The target is an ABM domain-containing protein from Actinomycetota: MSKVYLFVAIDVKPGKREAFLEKIKVHGAHIRTEAGCESLEIFNDSQNENQVCVWEVWTNRALWDSHMTNAASAAWQKIAVEYVNGEKITVMNSI

The starting antibody Fv, with its heavy chain (HC) and light chain (LC) each numbered sequentially: VH: EVQLVQSGAEVKKPGSSVKVSCKASGGIFNRYFISWVRQAPGQGLEWMGAIFIITGSANYAQKFQGRVTITADESTSTAYMELSSLRSEDTAVYYCARDLYLTPIPVYWGQGTLVTVSS VL: NFMLTQPHSVSESPGKTVTISCTRSSGSIGDYFVQWYQQRPGSAPTTVIYENDKLFSGVPDRFSGSIDSSSNSASLTISGLKTEDEADYYCQSYDYDEKISVFGGGTKLTVL

All structures and outcomes here are computed rather than measured, so every statement about binding is a prediction from a modeled interface.

Problem: What does HC I28T/T103V do to the starting design?

Solution: The pair is predicted to diminish binding, so the starting design remains the parent. HC I28, in CDR-H1, lies against target V81, V84, N85 and G86 and pairs its backbone with that of target E87, while HC T103, in CDR-H3, only grazes target A74. The mutant cannot be placed reliably, but a smaller, more polar threonine may suit the valine patch poorly.

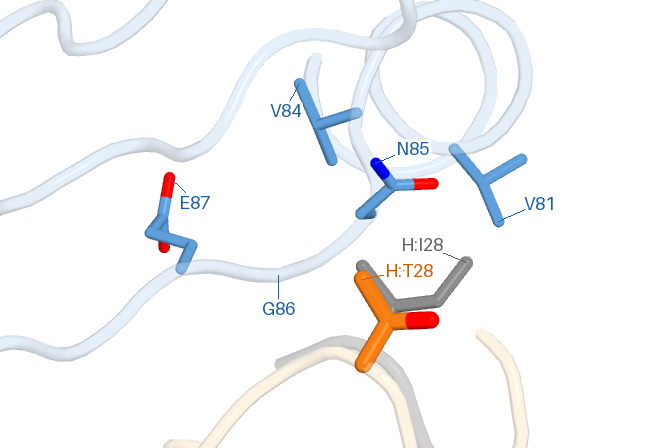
HC I28T beside target V81, V84 and E87, with the old side chain gray, the new one orange and target residues blue. These views use one predicted model apiece and draw its polar contacts as dashes; a bond that most other predictions lack is treated as absent in the text.

Problem: How does HC T103V fare alongside LC Y32Q?

Solution: Predicted binding is essentially unchanged, and the parent stays. Valine at HC 103 skims target A74 just as threonine does, and neither residue at LC 32, in CDR-L1, keeps hold of the target. This suggests that HC I28T was the costly mutation in the previous mutant.

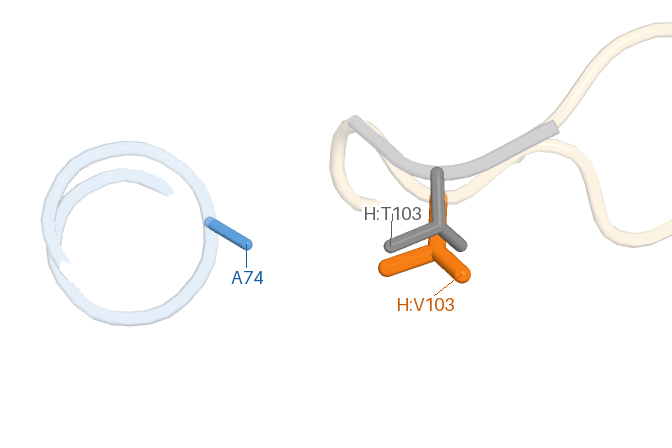
HC T103V next to target A74.

Problem: What follows from introducing charges with HC T55K/L102D?

Solution: This mutant is computed to be unfavorable and is set aside. In the parent, HC T55 of CDR-H2 rests on target W64 and hydrogen-bonds to D65, while HC L102 of CDR-H3 meets target S73 and Q77. Lysine might seem a natural partner for target D65, but no dependable pose emerges to show such a pairing or to single out either mutation.

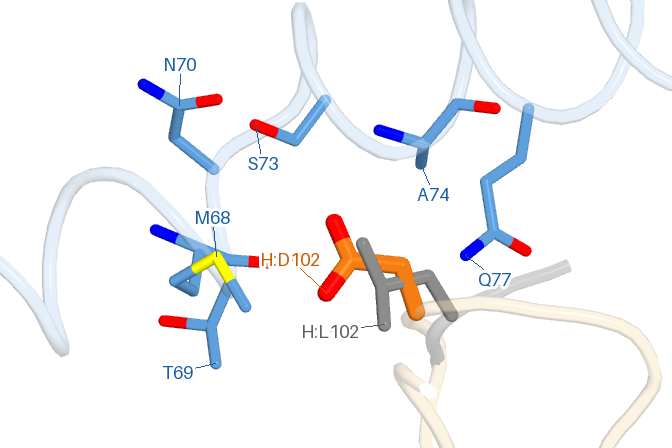
HC L102D overlaid on the parent's pose, near target S73, A74 and Q77.

Problem: What is the effect of HC I28N/N30L in CDR-H1?

Solution: Binding is predicted to diminish, so neither mutation is kept. The parent's HC N30 leans on target K88, along the strand that HC I28 also contacts. The mutant's placement is uncertain, although a polar residue at HC 28 may again be a poor match for target V81 and V84.

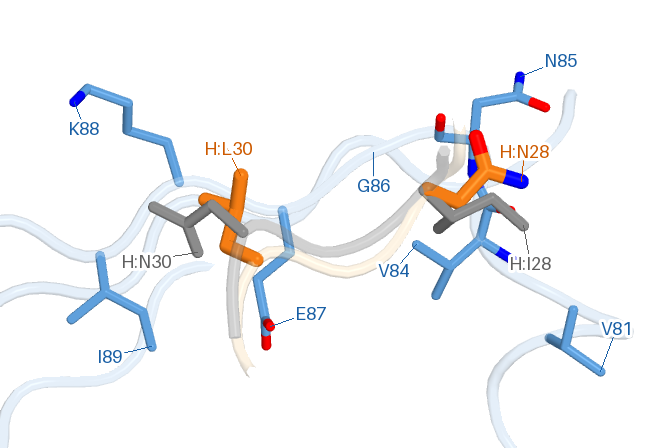
HC I28N/N30L overlaid on the parent's pose, with target V81, V84, E87 and K88.

Problem: How does the parent respond to HC N30R/I54K?

Solution: The change is computed to be unfavorable and is dropped. HC N30 contacts target K88, and HC I54, in CDR-H2, sits on the hydrophobic target residues W64 and I89. Arginine could repel the target lysine, and a charge at HC 54 could be costly to bury, but without a trustworthy pose both ideas remain inferences.

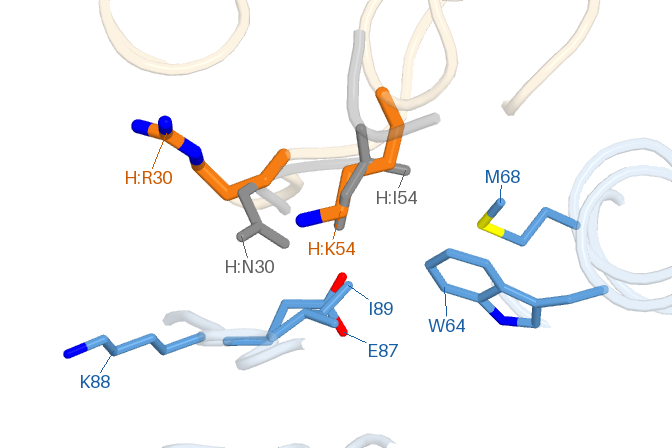
HC N30R/I54K near target W64, K88 and I89.

Problem: What happens when HC R31W is combined with LC Y32Q?

Solution: Together they are predicted to boost binding, and this mutant becomes the parent. HC R31, in CDR-H1, touches target M68 and I89 and forms a salt bridge with E87. Tryptophan gives up the bridge but contacts all these residues, reaches target W76 and Q77, and adds a backbone hydrogen bond to Q77. Elsewhere, HC L102 gains target A74, while HC I28 leaves V84 and N85. Since LC Q32 makes no lasting contact, the broad indole ring is the likelier contributor, though it is not tested alone.

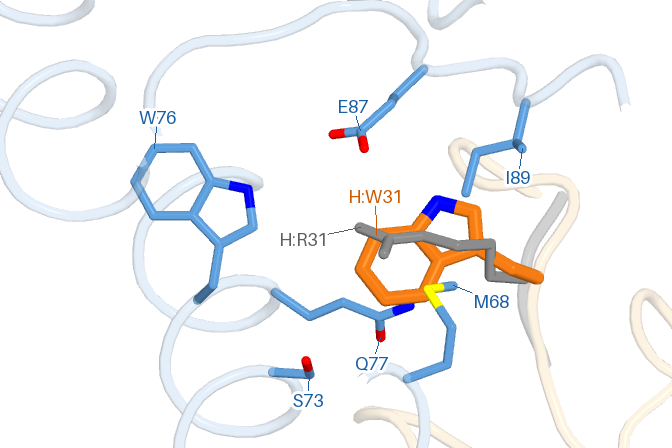
HC R31W among target M68, W76, Q77, E87 and I89.

Problem: What does HC I28T/L102G do to this new parent?

Solution: It is predicted to diminish binding sharply and is discarded. The parent's HC I28 meets target G86 and the E87 backbone, and HC L102 lies along target S73, A74 and Q77. The mutant has no reliable pose. The result echoes the earlier replacements of HC I28, so it says little about the glycine itself.

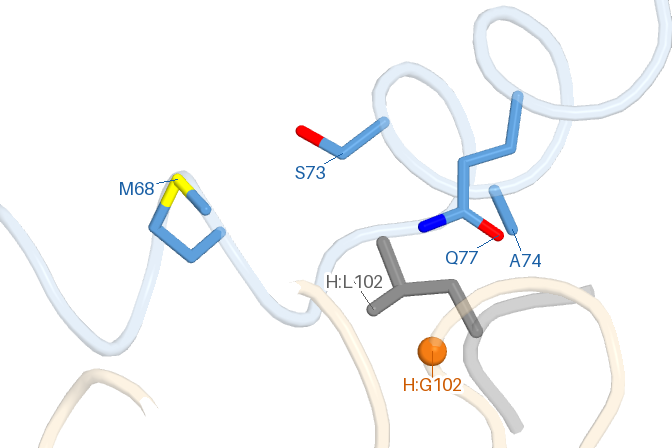
HC L102G overlaid on the parent's pose, beside target S73, A74 and Q77.

Problem: And what of HC I28T/W31R?

Solution: This pair is computed to be unfavorable, leaving the parent in place. It removes the tryptophan that spans target M68, W76 and I89, along with the isoleucine beside target G86. No convincing pose is found, so contacts cannot apportion the loss.

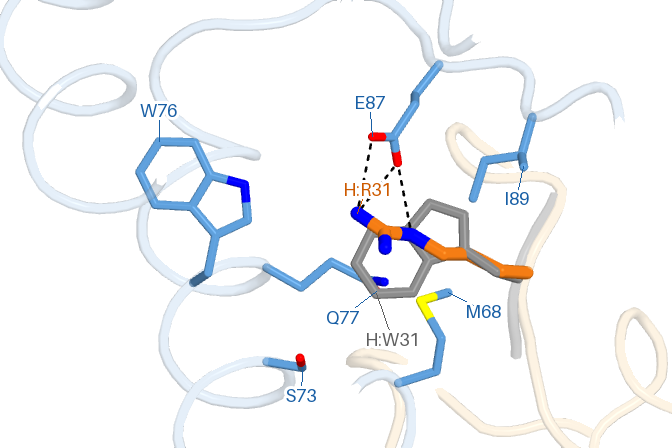
HC W31R with target M68, W76, Q77 and E87.

Problem: What comes of the combination HC W31R/L102G?

Solution: It is predicted to boost binding greatly and becomes the parent. HC R31 recovers its salt bridge to target E87 while retaining M68, I89 and the backbone hydrogen bond to Q77. HC G102 only brushes target A74 and Q77, where leucine pressed against them. HC T55 gains target M68, HC N30 loses K88, and HC I28 trades G86 and its E87 backbone bond for V84 and N85.

Because arginine merely restores the starting residue, glycine is the likelier source of the gain, perhaps by letting CDR-H3 settle against the target helix. Both mutations fared badly in the company of HC I28T, a reminder that one mutation can mask another.

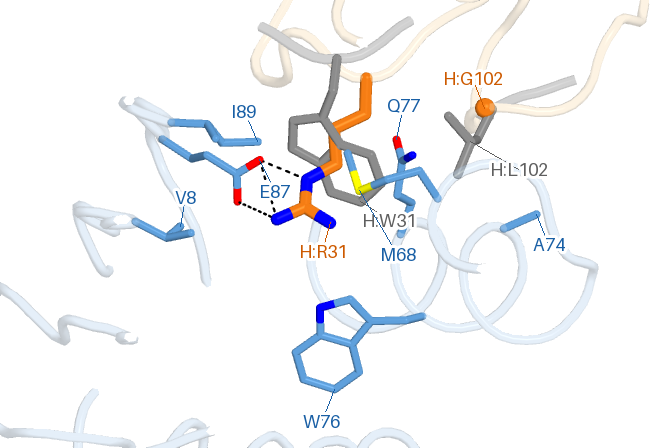
HC W31R/L102G with target M68, A74, Q77, E87 and I89.

Problem: What does the single mutation HC S57G do in CDR-H2?

Solution: The mutation is computed to be favorable and is carried forward. Serine's hydrogen bond to target D65 disappears, leaving only a faint contact, but HC I54 gains a backbone hydrogen bond to target R61. Glycine's flexibility may let the loop fit this helix more closely.

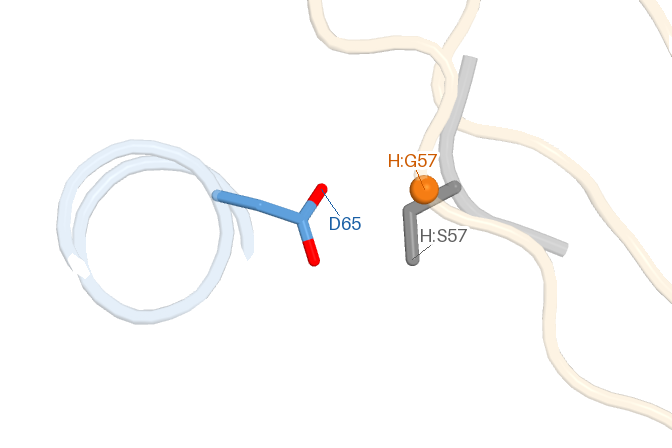
HC S57G beside target D65.

Problem: In the same loop, how does HC F52L fare?

Solution: Leucine is predicted to boost binding and joins the parent. It covers target M68 and T69 as phenylalanine did. Meanwhile, HC R31 exchanges its salt bridge with target E87 for a hydrogen bond to the M68 backbone, and LC K99 reaches target T69. A smaller hydrophobic side chain plausibly lets its neighbors approach the helix.

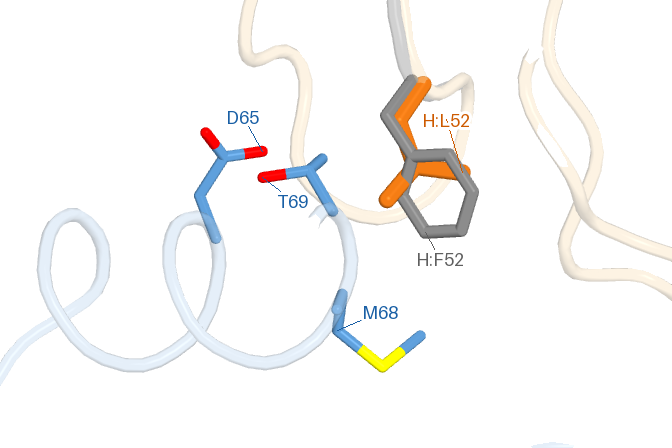
HC F52L near target D65, M68 and T69.

Problem: What is the result of removing a CDR-H3 hydroxyl with HC Y101F?

Solution: The mutation is predicted to diminish binding, so tyrosine stays. Phenylalanine still lies against target K78 and V81, but loses tyrosine's packing and backbone hydrogen bond with Q77. LC K99 also slips off target T69. The hydroxyl may help position the ring and its loop on this partly polar surface.

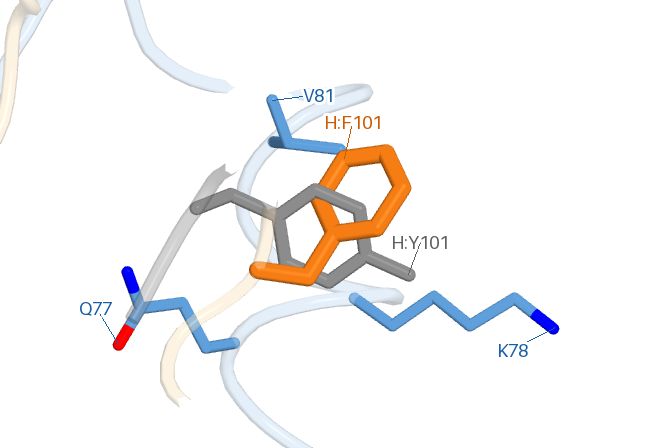
HC Y101F against target Q77, K78 and V81.

Problem: What happens with HC T103V plus LC Y96S?

Solution: The mutant is computed to be unfavorable and is not kept. HC 103 contacts target A74 either way. LC Y96, in CDR-L3, covers target N70, A71 and A74, whereas serine scarcely reaches T69 and A71, and LC E51 loses target K78. Since HC T103V appeared neutral earlier, the missing ring is the more probable cause.

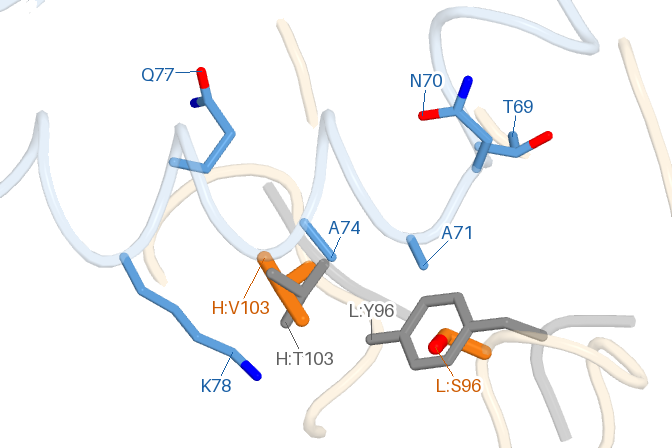
LC Y96S and HC T103V around target N70, A71 and A74.

Problem: How does HC I54V/G102L compare with the parent?

Solution: Binding is predicted to diminish greatly, and the parent is retained. Valine at HC 54 keeps target W64 and I89 but loses V91 and the backbone bond to R61. Leucine at HC 102 returns to target S73 and Q77. HC R31 regains the E87 salt bridge at the expense of its hydrogen bonds to target M68 and Q77, and HC L52 loses T69. Shorter reach at HC 54 and renewed bulk at HC 102 could both contribute.

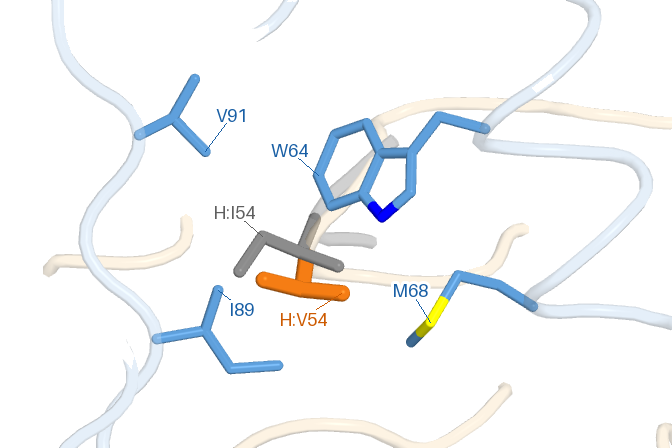
HC I54V with target W64, M68, I89 and V91.

Problem: What does HC F33S do in CDR-H1?

Solution: On its own it is computed to be strongly unfavorable, so phenylalanine remains. The ring rests on target T69, while serine has no stable contact. HC I28 also loses target N85, G86 and its backbone bond with E87. New contacts from HC R31 to target E87, HC T103 to T69 and LC K99 to S66 do not compensate. The ring may therefore brace the whole loop.

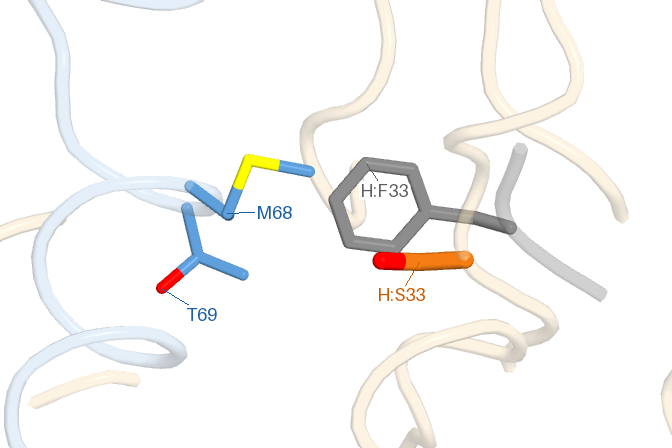
HC F33S beside target M68 and T69.

Problem: What is the outcome of HC Y101S with LC Y96W?

Solution: These mutations are predicted to diminish binding and are left behind. Serine at HC 101 gives up target K78 and V81 and only grazes Q77. Tryptophan at LC 96 holds target N70 and A74 but not A71, and LC K99 loses target T69. Reduced coverage of the helix is a plausible reason, though neither mutation is isolated.

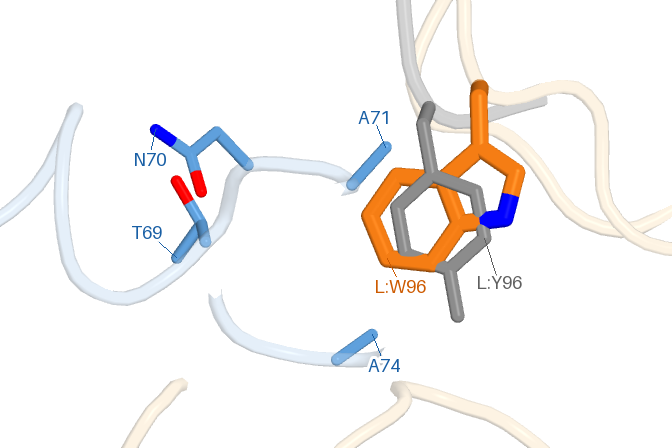
LC Y96W near target T69, N70, A71 and A74.

Problem: Where does HC N30T/Y101H lead?

Solution: It is computed to be highly unfavorable, and the parent stands. Threonine preserves HC N30's contacts with target K88 and I89 and adds backbone pairing with E87. Histidine at HC 101 keeps target V81 and the backbone bond to Q77, but no longer packs against Q77 or K78. HC R31 loses target I89 and its Q77 hydrogen bond, HC F29 shifts from target V81 to G86, and HC T103 gains Q77. Histidine is the more suspect change, given the other results at HC 101, but threonine cannot be cleared.

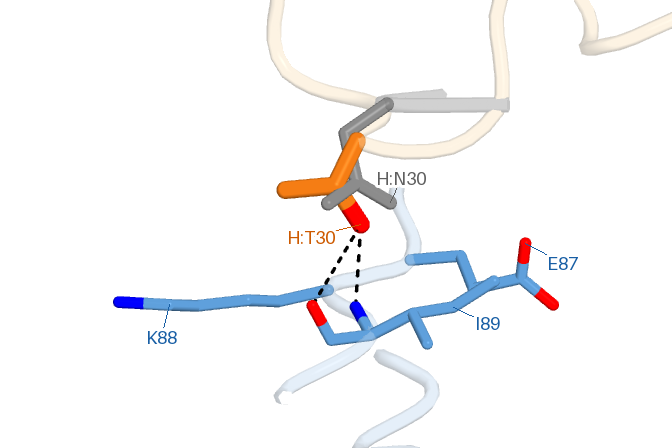
HC N30T along target E87, K88 and I89.

Problem: What does HC R31Y/L52I do?

Solution: The pair is predicted to diminish binding severely and is rejected. In the parent, HC R31 hydrogen-bonds to target Q77 and the M68 backbone, while HC L52 sits on target M68 and T69. A rigid tyrosine or a β-branched isoleucine might fit poorly there, but the mutant cannot be positioned well enough to tell.

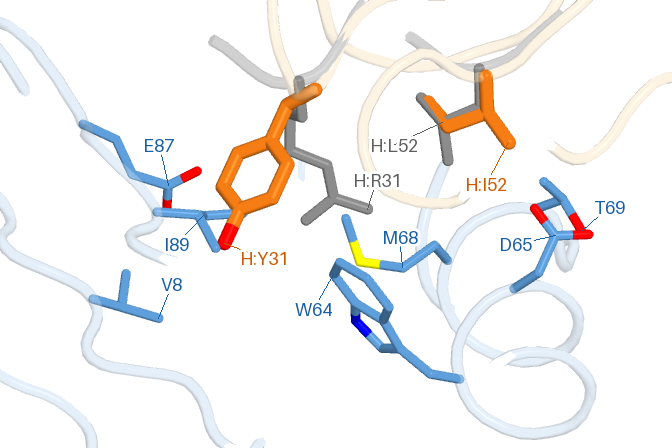
HC R31Y/L52I overlaid on the parent's pose, with target M68, T69, E87 and I89.

The best design overall carries HC F52L/S57G/L102G and LC Y32Q, and is predicted to bind far better than the start: VH: EVQLVQSGAEVKKPGSSVKVSCKASGGIFNRYFISWVRQAPGQGLEWMGAILIITGGANYAQKFQGRVTITADESTSTAYMELSSLRSEDTAVYYCARDLYGTPIPVYWGQGTLVTVSS VL: NFMLTQPHSVSESPGKTVTISCTRSSGSIGDQFVQWYQQRPGSAPTTVIYENDKLFSGVPDRFSGSIDSSSNSASLTISGLKTEDEADYYCQSYDYDEKISVFGGGTKLTVL

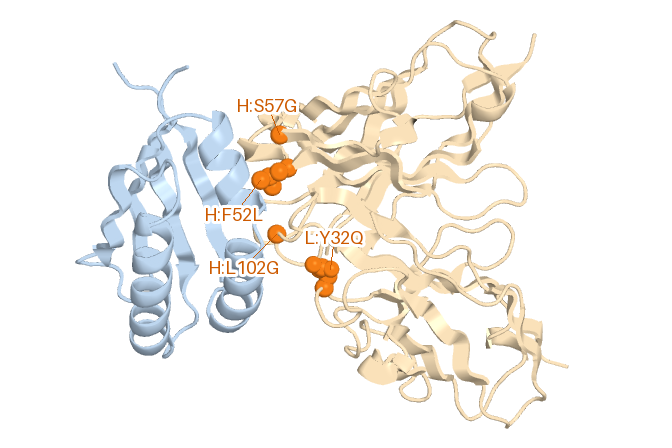
The final complex, with the target pale blue, the binder pale orange and side chains that differ from the start as orange spheres.

For this target, the predictions favor a binder that covers the helical surface from R61 to V81 while holding the strand from N85 to V91. Along the strand, they favor a hydrophobic isoleucine at HC 28, with HC N30 hydrogen-bonding to the target backbone and HC I54 spanning target W64, I89 and V91. HC R31 links helices and strand through packing and hydrogen bonds. Its salt bridge to target E87 appears dispensable, and tryptophan is also accommodated there in an earlier parent.

On the helices, the predictions favor aromatic rings at HC F33 against target T69, HC Y101 against Q77, K78 and V81, and probably LC Y96 against N70, A71 and A74. HC T55 supplies a small polar partner for target D65. Around these anchors, less bulk is preferred: leucine at HC 52, glycine at HC 57 and, by inference, glycine at HC 102.

The clearest things to avoid are removing the ring of HC F33 or the hydroxyl of HC Y101. On the weaker evidence of paired mutations, the predictions also disfavor polar residues at HC 28 and lysine at HC 54 or 55.